Designing a minibinder against D-aminoacyl-tRNA deacylase

The target, D-aminoacyl-tRNA deacylase from Chlorobium limicola: MRAVVQRVLSASVAAGSSRHSEIGRGLLVLLGVAQGDTELEAEWMSRKIVQLRIFDDAAGRMNLPVRDTGGDILLVSQFTLYGDASRGNRPGFSGSADFEKARPLYEKAVRSIEQHLGKPVMTGWYGEAMQVALINDGPVTLILDTPQRL

The starting design, a minibinder of 93 residues: DKMIDKFFKELFSVLKKGNKSLSLTVIRSEGDNLSILTIKAKSKKDKNGKITIEMSFKGFFLGDKEKGKKFAKEIKKLEKKFVKEFKKEAKKS

This is the structural model for those sequences.
């Protein structure tokens, strides 16, 4: 399982003309589900996302997780995170899970992040064409991959 | 478009204060197509209170070739739109 985690001043997602979801300060998370991922990968990723110490403390050091800031999380599914453009500008997506098989794991990740965060997670609409907009905070951007061994 | 128009208004109001920096990233995904647009803007205020604004537009596209060409055209139109709107707002000041 792979996540792109971005520290934001604000972020939003829209699908069509009528569906819109947004947060203020917190994290925008783009989540990709890989072939062979299980609920173990979803749980590991969810815990890691909430526990990342990338928010400034009183001394100006990146030492706080998002939960300690009262910040929010916007979670959006993004299967193209497994795109491989190493051989050209047209990517291959052979590493990503089947779209419908990935849905339960994405939904598990949403619930698990809500548990660790202690409040609702804002989401997009799985499988829909979406537009995501964010104002970077920093910027601070991390790419997370689940360990192969666990 | 509506989201980007909102961003422009917020961008200009913040950048008018001088010595500010903002970044907007817009991500669209549909099927196998992915587009990412990053707009960075920075303002400087000199000793006389004159404000200079610098902007950059960076696009990334994966997917259908024709949709990629359309995306590049959209970025160029957006650059022209921001230049026009910025000049318009500067005249009001």
């Amino acid at each position: 399982m792979r996540a792109v985690v971005q520290r934001v001043l604000s972020a939003s997602v829209a699908a069509g003309s009528s569906r819109h979801s947004e947060i203020g300060r917190g994290l925008l998370v783009l989540l990709g589900v890989a072939q062979g991922d299980t609920e173990l990968e979803a749980e590991w990723m969810s815990r890691k996302i909430v526990q990342l110490r990338i928010f400034d403390d009183a001394a100006g050091r990146m030492n706080l997780p998002v939960r300690d800031t009262g910040g929010d999380i916007l979670l959006v599914s993004q299967f193209t995170l497994y795109g491989d453009a190493s051989r050209g500008n047209r990517p291959g997506f052979s590493g990503s899970a089947d779209f419908e098989k990935a849905r339960p794991l994405y939904e598990k990740a949403v619930r698990s992040i809500e548990q660790h965060l202690g409040k609702p997670v804002m989401t997009g609409w799985y499988g829909e064409a979406m537009q995501v907009a964010l104002i970077n905070d920093g910027p601070v951007t991390l790419i997370l991959d689940t360990p192969q061994r666990l | 478009d509506k989201m980007i128009d909102k961003f422009f208004k917020e961008l200009f109001s913040v950048l008018k204060k001088g010595n500010k920096s903002l970044s907007l990233t817009v991500i669209r995904s549909e099927g196998d197509n992915l587009s990412i647009l990053t707009i960075k803007a920075k303002s400087k205020k000199d000793k006389n209170g004159k404000i200079t604004i610098e902007m950059s537009f960076k696009g990334f596209f994966l997917g259908d070739k024709e949709k990629g060409k359309k995306f590049a055209k959209e970025i160029k139109k957006l650059e022209k739109k921001f230049v026009k709107e910025f000049k318009k707002e500067a005249k009001k000041s």

The site on the target consists mainly of β-strands, including the stretches from Leu9 to Ala14 and from Met130 to Asn136. These mix nonpolar residues, such as Val132, Ala133, Leu134 and Ile135, with polar ones, such as Ser10, Gln131 and Asn136. Helical Phe79 and Thr80 and loop residues such as Gln78 and Pro91 also belong to the site.

All structures and outcomes here are computed rather than measured, with effects on binding inferred from modelled complexes. Each variant is made from the best design so far, called the template, and compared with it. The first template is the starting design, which cannot be placed on the target with confidence.

1. I27V, in the binder's first strand, is predicted to weaken binding. Valine keeps the β-branched shape of isoleucine but is one carbon smaller. Neither design has a reliable position on the target, so no particular contact explains the loss. Ile27 stays.

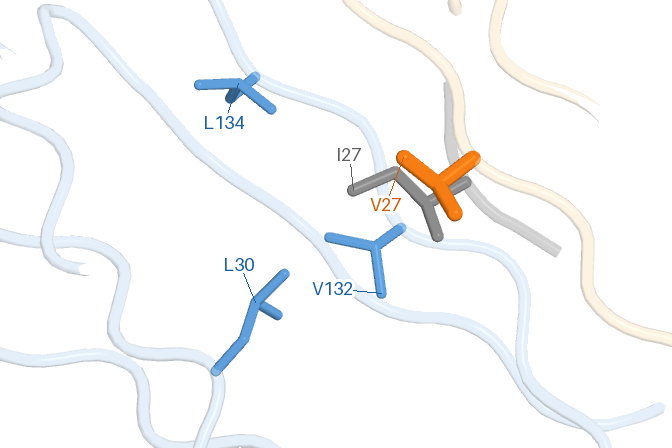
I27V with target Leu30, Val132 and Leu134, showing the old side chain in gray, the new one in orange and the target's residues in blue. Only one of the repeated predictions is pictured each time, with dashes for its possible hydrogen bonds; the text follows the consensus of the predictions, so the two can differ.

2. L24K, R28L, S29F and E30I together have a negative predicted effect. They put a charge in place of one leucine of the first strand and turn three polar residues further along it hydrophobic. The binding mode remains uncertain, and the four effects cannot be separated. None of the changes is kept.

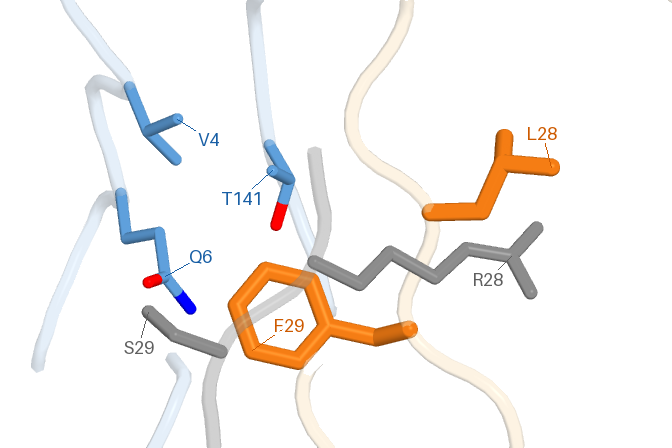
S29F and R28L with target Val4, Gln6 and Thr141, the old binder superimposed on the new pose.

3. With I27E, predicted binding is weaker. Glutamate brings a negative charge and favors β-structure less than isoleucine does, which may matter in this strand. There is still no dependable complex from which to read contacts, and the starting design remains the template.

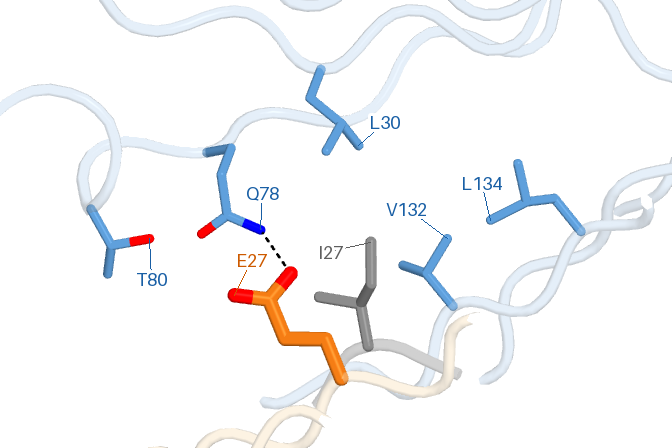
I27E with target Leu30, Gln78, Thr80, Val132 and Leu134.

4. E10Q, in the binder's first helix, is predicted to strengthen binding greatly. The binder now takes a well-defined position, in which its Gln10 forms a hydrogen bond with target Ser10. Glutamine is about the size of glutamate, but it is neutral and can donate hydrogen bonds as well as accept them. A plausible explanation is that an amide is less costly than a carboxylate to shield from water beside target Ser10 and the nonpolar Ile135. This variant becomes the template.

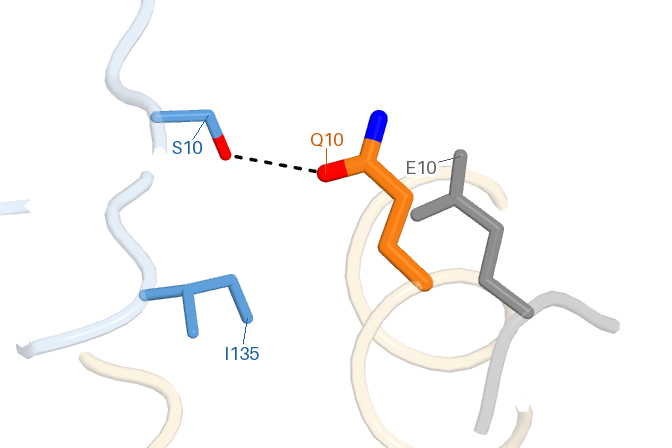
E10Q with target Ser10 and Ile135.

5. For I27N, the predicted effect is strongly negative. In the template, binder Ile27 makes a main-chain hydrogen bond with target Val132, as paired β-strands do; with asparagine, the binder has no reliable placement. Asparagine has the same backbone groups, so the cause presumably lies in its side chain, which is a poor strand former and a poor match for the nearby target Leu30, Val132 and Leu134. Since valine and glutamate also fall short, both the bulk and the hydrophobicity of isoleucine may count. Ile27 is retained.

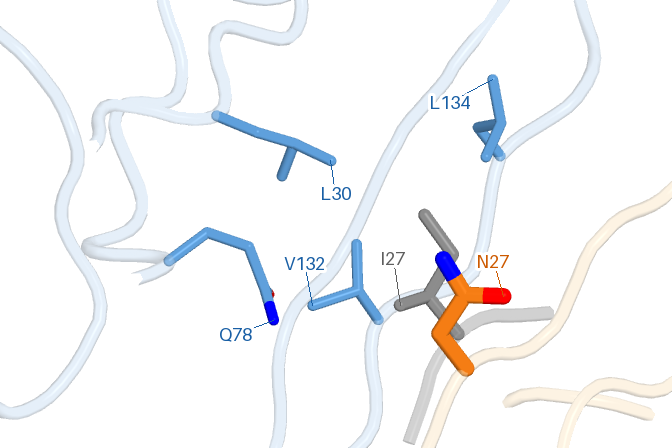
I27N with target Leu30, Gln78, Val132 and Leu134.

6. Combining F7M, S21A, T25I and K88E makes predicted binding stronger. In the first helix, Phe7 lies across target Ser10 to Ser12 and Ala133 to Ile135, whereas the more flexible Met7 touches only the latter, nonpolar stretch. In the first strand, Ile25 keeps the main-chain bond and packing that Thr25 makes with target Leu134, while offering that leucine a wholly nonpolar partner. Binder positions 21, in the first strand, and 88, in the second helix, have no lasting contact before or after. Elsewhere, binder Ile4 comes to rest against target Gln131, and the side-chain hydrogen bond between binder Ser23 and target Asn136 gives way to one involving the backbone. A better hydrophobic fit is plausible, but no single change can be credited. All four pass into the template.

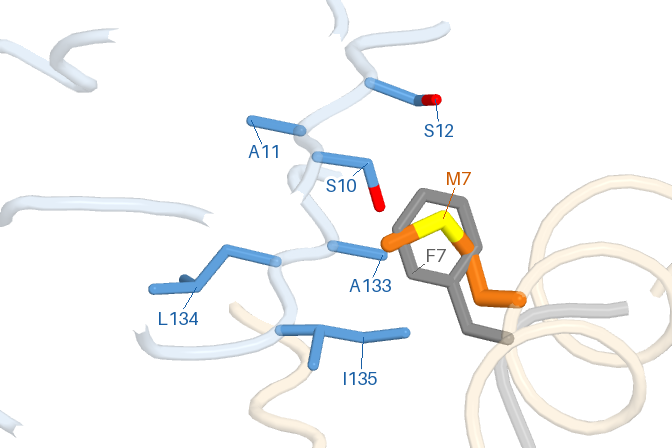
F7M with target Ser10, Ala11, Ser12, Ala133, Leu134 and Ile135.

7. M7F, Q10E, I25T and G59A are together predicted to weaken binding greatly. Three of these restore starting residues. Binder Phe7 regains its broad footprint, Glu10 bonds to target Ser10 as glutamine does, and Thr25 adds a hydrogen bond to target Asn136, as does Ser23. Position 59, in the third strand, makes no regular contact. Meanwhile, packing is lost between binder Ile4 and target Gln131 and between binder Leu22 and target Ile135. The extra polar contacts apparently do not compensate. Because glutamate also reaches Ser10, that bond alone is unlikely to explain the advantage of Gln10. The template is unchanged.

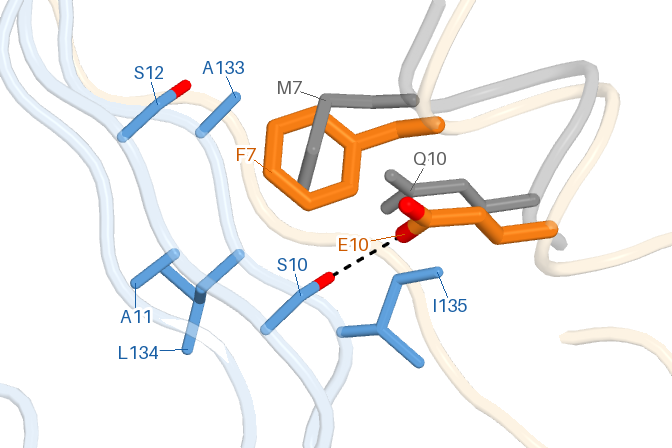
M7F and Q10E with target Ser10, Ala11, Ser12, Ala133, Leu134 and Ile135.

8. The predicted effect of S23Q, S29E, I53L and M55H is negative. Both first-strand changes keep their main-chain bonds and add packing and hydrogen bonding, Gln23 with target Asn136 and Glu29 with target Thr80. Binder Ile4, however, loses its contact with target Gln131. Positions 53 and 55, in the third strand, do not engage the target in either design, so any harm they do is probably indirect, perhaps through the binder's own fold. The variant is set aside.

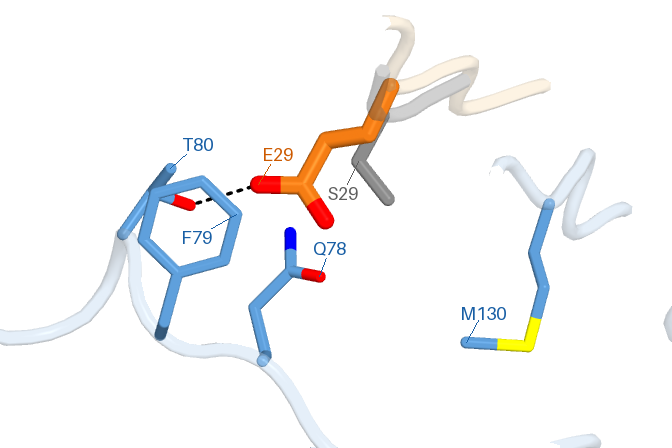
S29E with target Gln78, Phe79, Thr80 and Met130.

9. With L11Y, S23R, L24K and D32Y, predicted binding is much weaker. In the template, binder Leu11 and Leu24 graze target Ile135, Ser23 bonds to target Asn136, and the loop residue Asp32 just reaches target Phe79. The variant has no well-defined binding mode. Two positive charges in the pairing strand, or the loss of two leucines that may support the fold, could be responsible. The template stands.

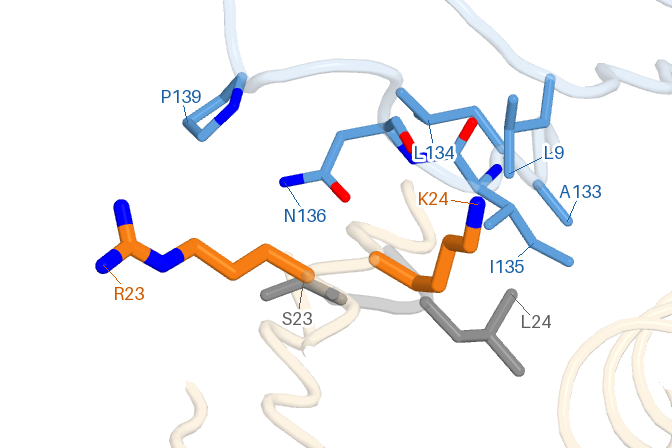
S23R and L24K with target Leu9, Ala133, Leu134, Ile135, Asn136 and Pro139, the variant superimposed on the earlier design's pose.

10. S23Q alone leaves predicted binding about the same. Binder Gln23 preserves the backbone hydrogen bonding of serine with target Asn136, and its longer side chain also lies against that residue. The added contact brings no clear gain, suggesting that the main chain does most of the work here. Ser23 stays.

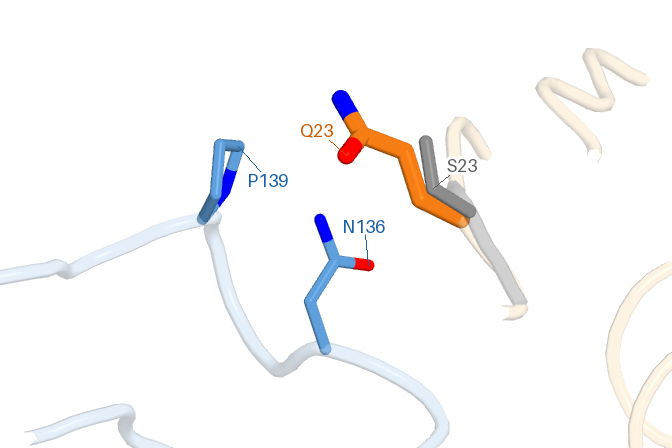
S23Q with target Asn136 and Pro139.

11. I4N, in the first helix, has a strongly negative predicted effect. Binder Ile4 packs against target Gln131; Asn4 forms a hydrogen bond with it instead, and the neighboring binder Met3 loses its packing on target Ala133. Although glutamine is polar, its methylene groups offer a surface for a hydrophobic partner. A hydrogen bond that must compete with water is probably a poor exchange for this packing. The template keeps Ile4.

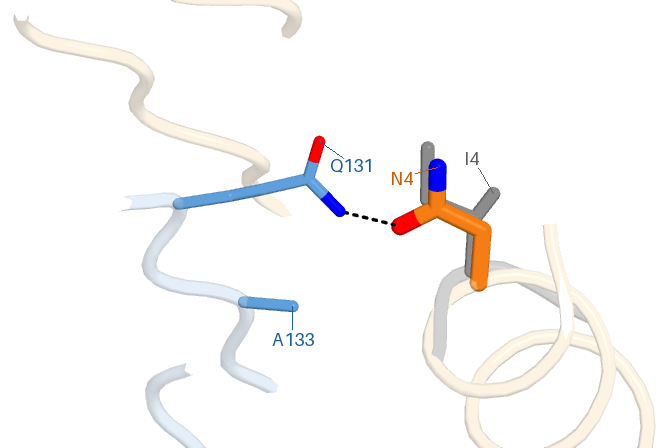
I4N with target Gln131 and Ala133.

12. For S29E alone, the predicted effect is roughly neutral. Binder Glu29 keeps the main-chain bond to target Met130, and also packs against target Thr80 and bonds to its side chain and backbone. The cost of desolvating and ordering a glutamate may cancel these gains, and Ser29 is retained. As S23Q and S29E are each neutral, the loss in variant 8 probably comes from I53L, M55H or an interaction among the changes.

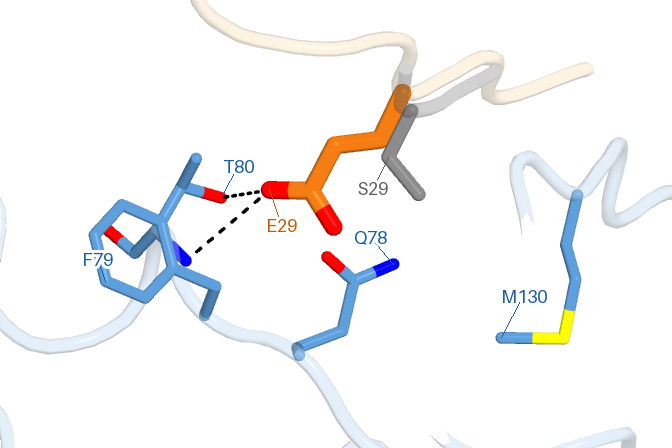
S29E with target Gln78, Phe79, Thr80 and Met130.

13. L11V, L22N, S23T and L24A make predicted binding much weaker. The template's three leucines all meet target Ile135, Leu22 firmly and the others lightly, beside the bonds from binder Ser23 to target Asn136. The variant can no longer be placed with confidence. As in variant 9, disruption of this hydrophobic cluster is a likely cause, though no one change is isolated. All four are discarded.

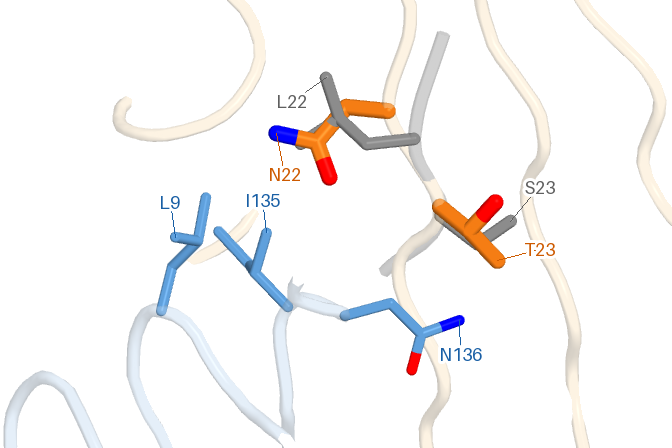
S23T and L22N with target Leu9, Ile135 and Asn136.

14. The set L24A, I27A, G31S and L34E is predicted to weaken binding sharply. Binder Ala27 still pairs with target Val132, and Ala24 packs against target Ile135, which leucine only brushes. Loop residue 31 loses a slight contact with target Phe79, and second-strand residue 34 loses one with target Gln78. The first helix also gives up packing, Ile4 with target Gln131 and Met7 with target Ala133 and Leu134. Strand pairing thus seems insufficient by itself, and the larger side chains may help to seat the helix. The template is kept.

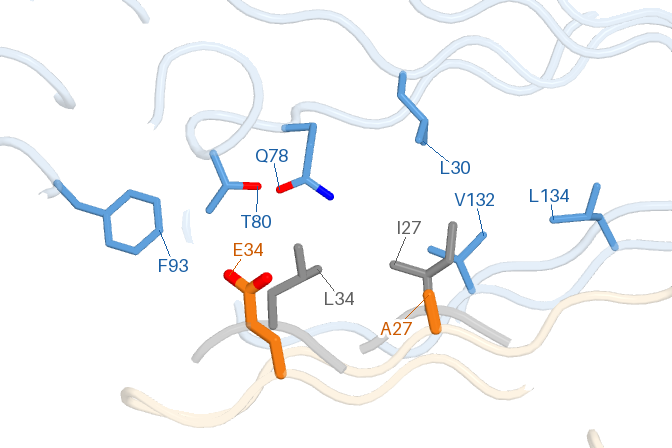
I27A and L34E with target Leu30, Gln78, Thr80, Phe93, Val132 and Leu134.

15. S13K, in the first helix, makes little difference to predicted binding. Neither serine nor lysine has a persistent contact with the target, which probably explains why the extra length and charge are tolerated. The change is not carried forward.

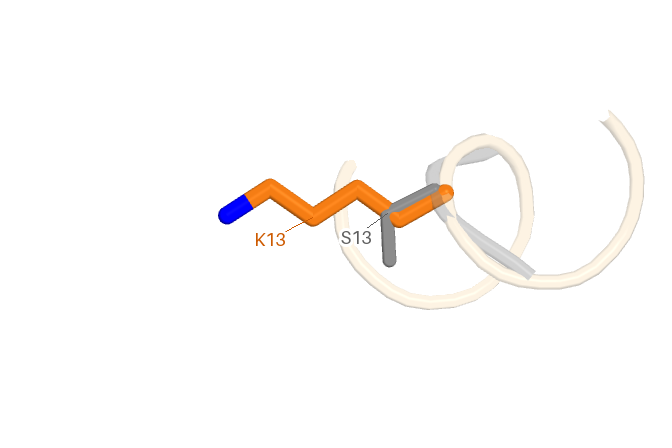
S13K, with no target residue near enough to be drawn.

16. S23L, V26Y, D32F and L62V together have a strongly negative predicted effect. Binder Leu23 stays paired with target Asn136 but trades a further hydrogen bond for packing. In the same strand, Tyr26 touches target Ala133 as well as Gln131, while Phe32 meets target Phe93 in place of Phe79. In the third strand, Val62 only skims target Pro91, against which leucine packs. Target Gln131 also loses its packing with binder Ile4 and its hydrogen bond with binder Arg28. The bulky tyrosine may crowd these partners out, although the other changes could contribute. The variant is not adopted.

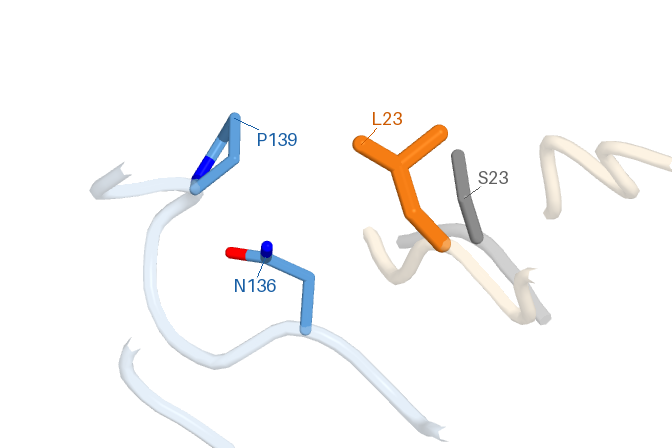
S23L with target Asn136 and Pro139.

The best design is variant 6, which carries F7M, E10Q, S21A, T25I and K88E. Its interface is modelled with confidence, and its predicted binding is much stronger than that of the starting design.

Its sequence: DKMIDKMFKQLFSVLKKGNKALSLIVIRSEGDNLSILTIKAKSKKDKNGKITIEMSFKGFFLGDKEKGKKFAKEIKKLEKKFVKEFKEEAKKS

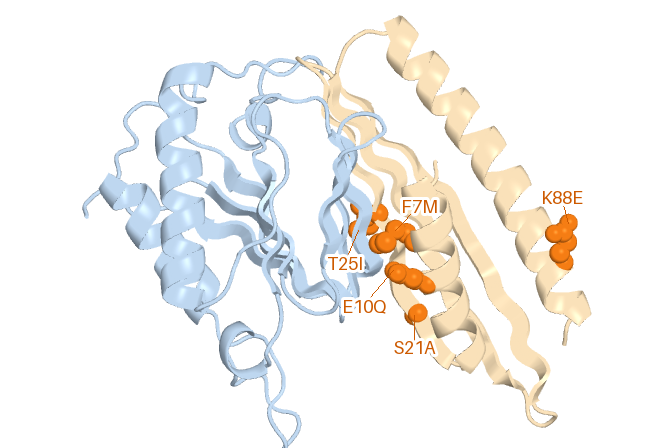
The whole final complex, with the target in pale blue, the binder in pale orange and the side chains that differ from the start as orange spheres.

For this target, the predictions favor a binder that pairs a strand with the target's strand and lays a helix alongside. Binder residues 23, 25, 27 and 29 make main-chain bonds with target Asn136, Leu134, Val132 and Met130, respectively. Isoleucine is preferred at 27 and is a reasonable choice at 25, while serine suffices at 23 and 29. Binder Leu22 covers target Ile135, Val26 and Arg28 meet target Gln131, and Leu62 rests on target Pro91.

In the helix, the clearest preferences are a neutral amide at position 10, facing target Ser10, and a hydrophobic side chain at position 4, against target Gln131. Binder Met3 and Met7 cover the surface around target Ala133, and Lys6 forms a salt bridge with target Glu22, though their separate contributions are untested. The predictions argue against glutamate at 10, asparagine at 4, smaller or polar residues at 27, and combinations that strip away the leucines around target Ile135. Extra contacts at the ends of the strand offer little predicted gain, whereas lost packing around target Gln131 repeatedly accompanies weaker predicted binding.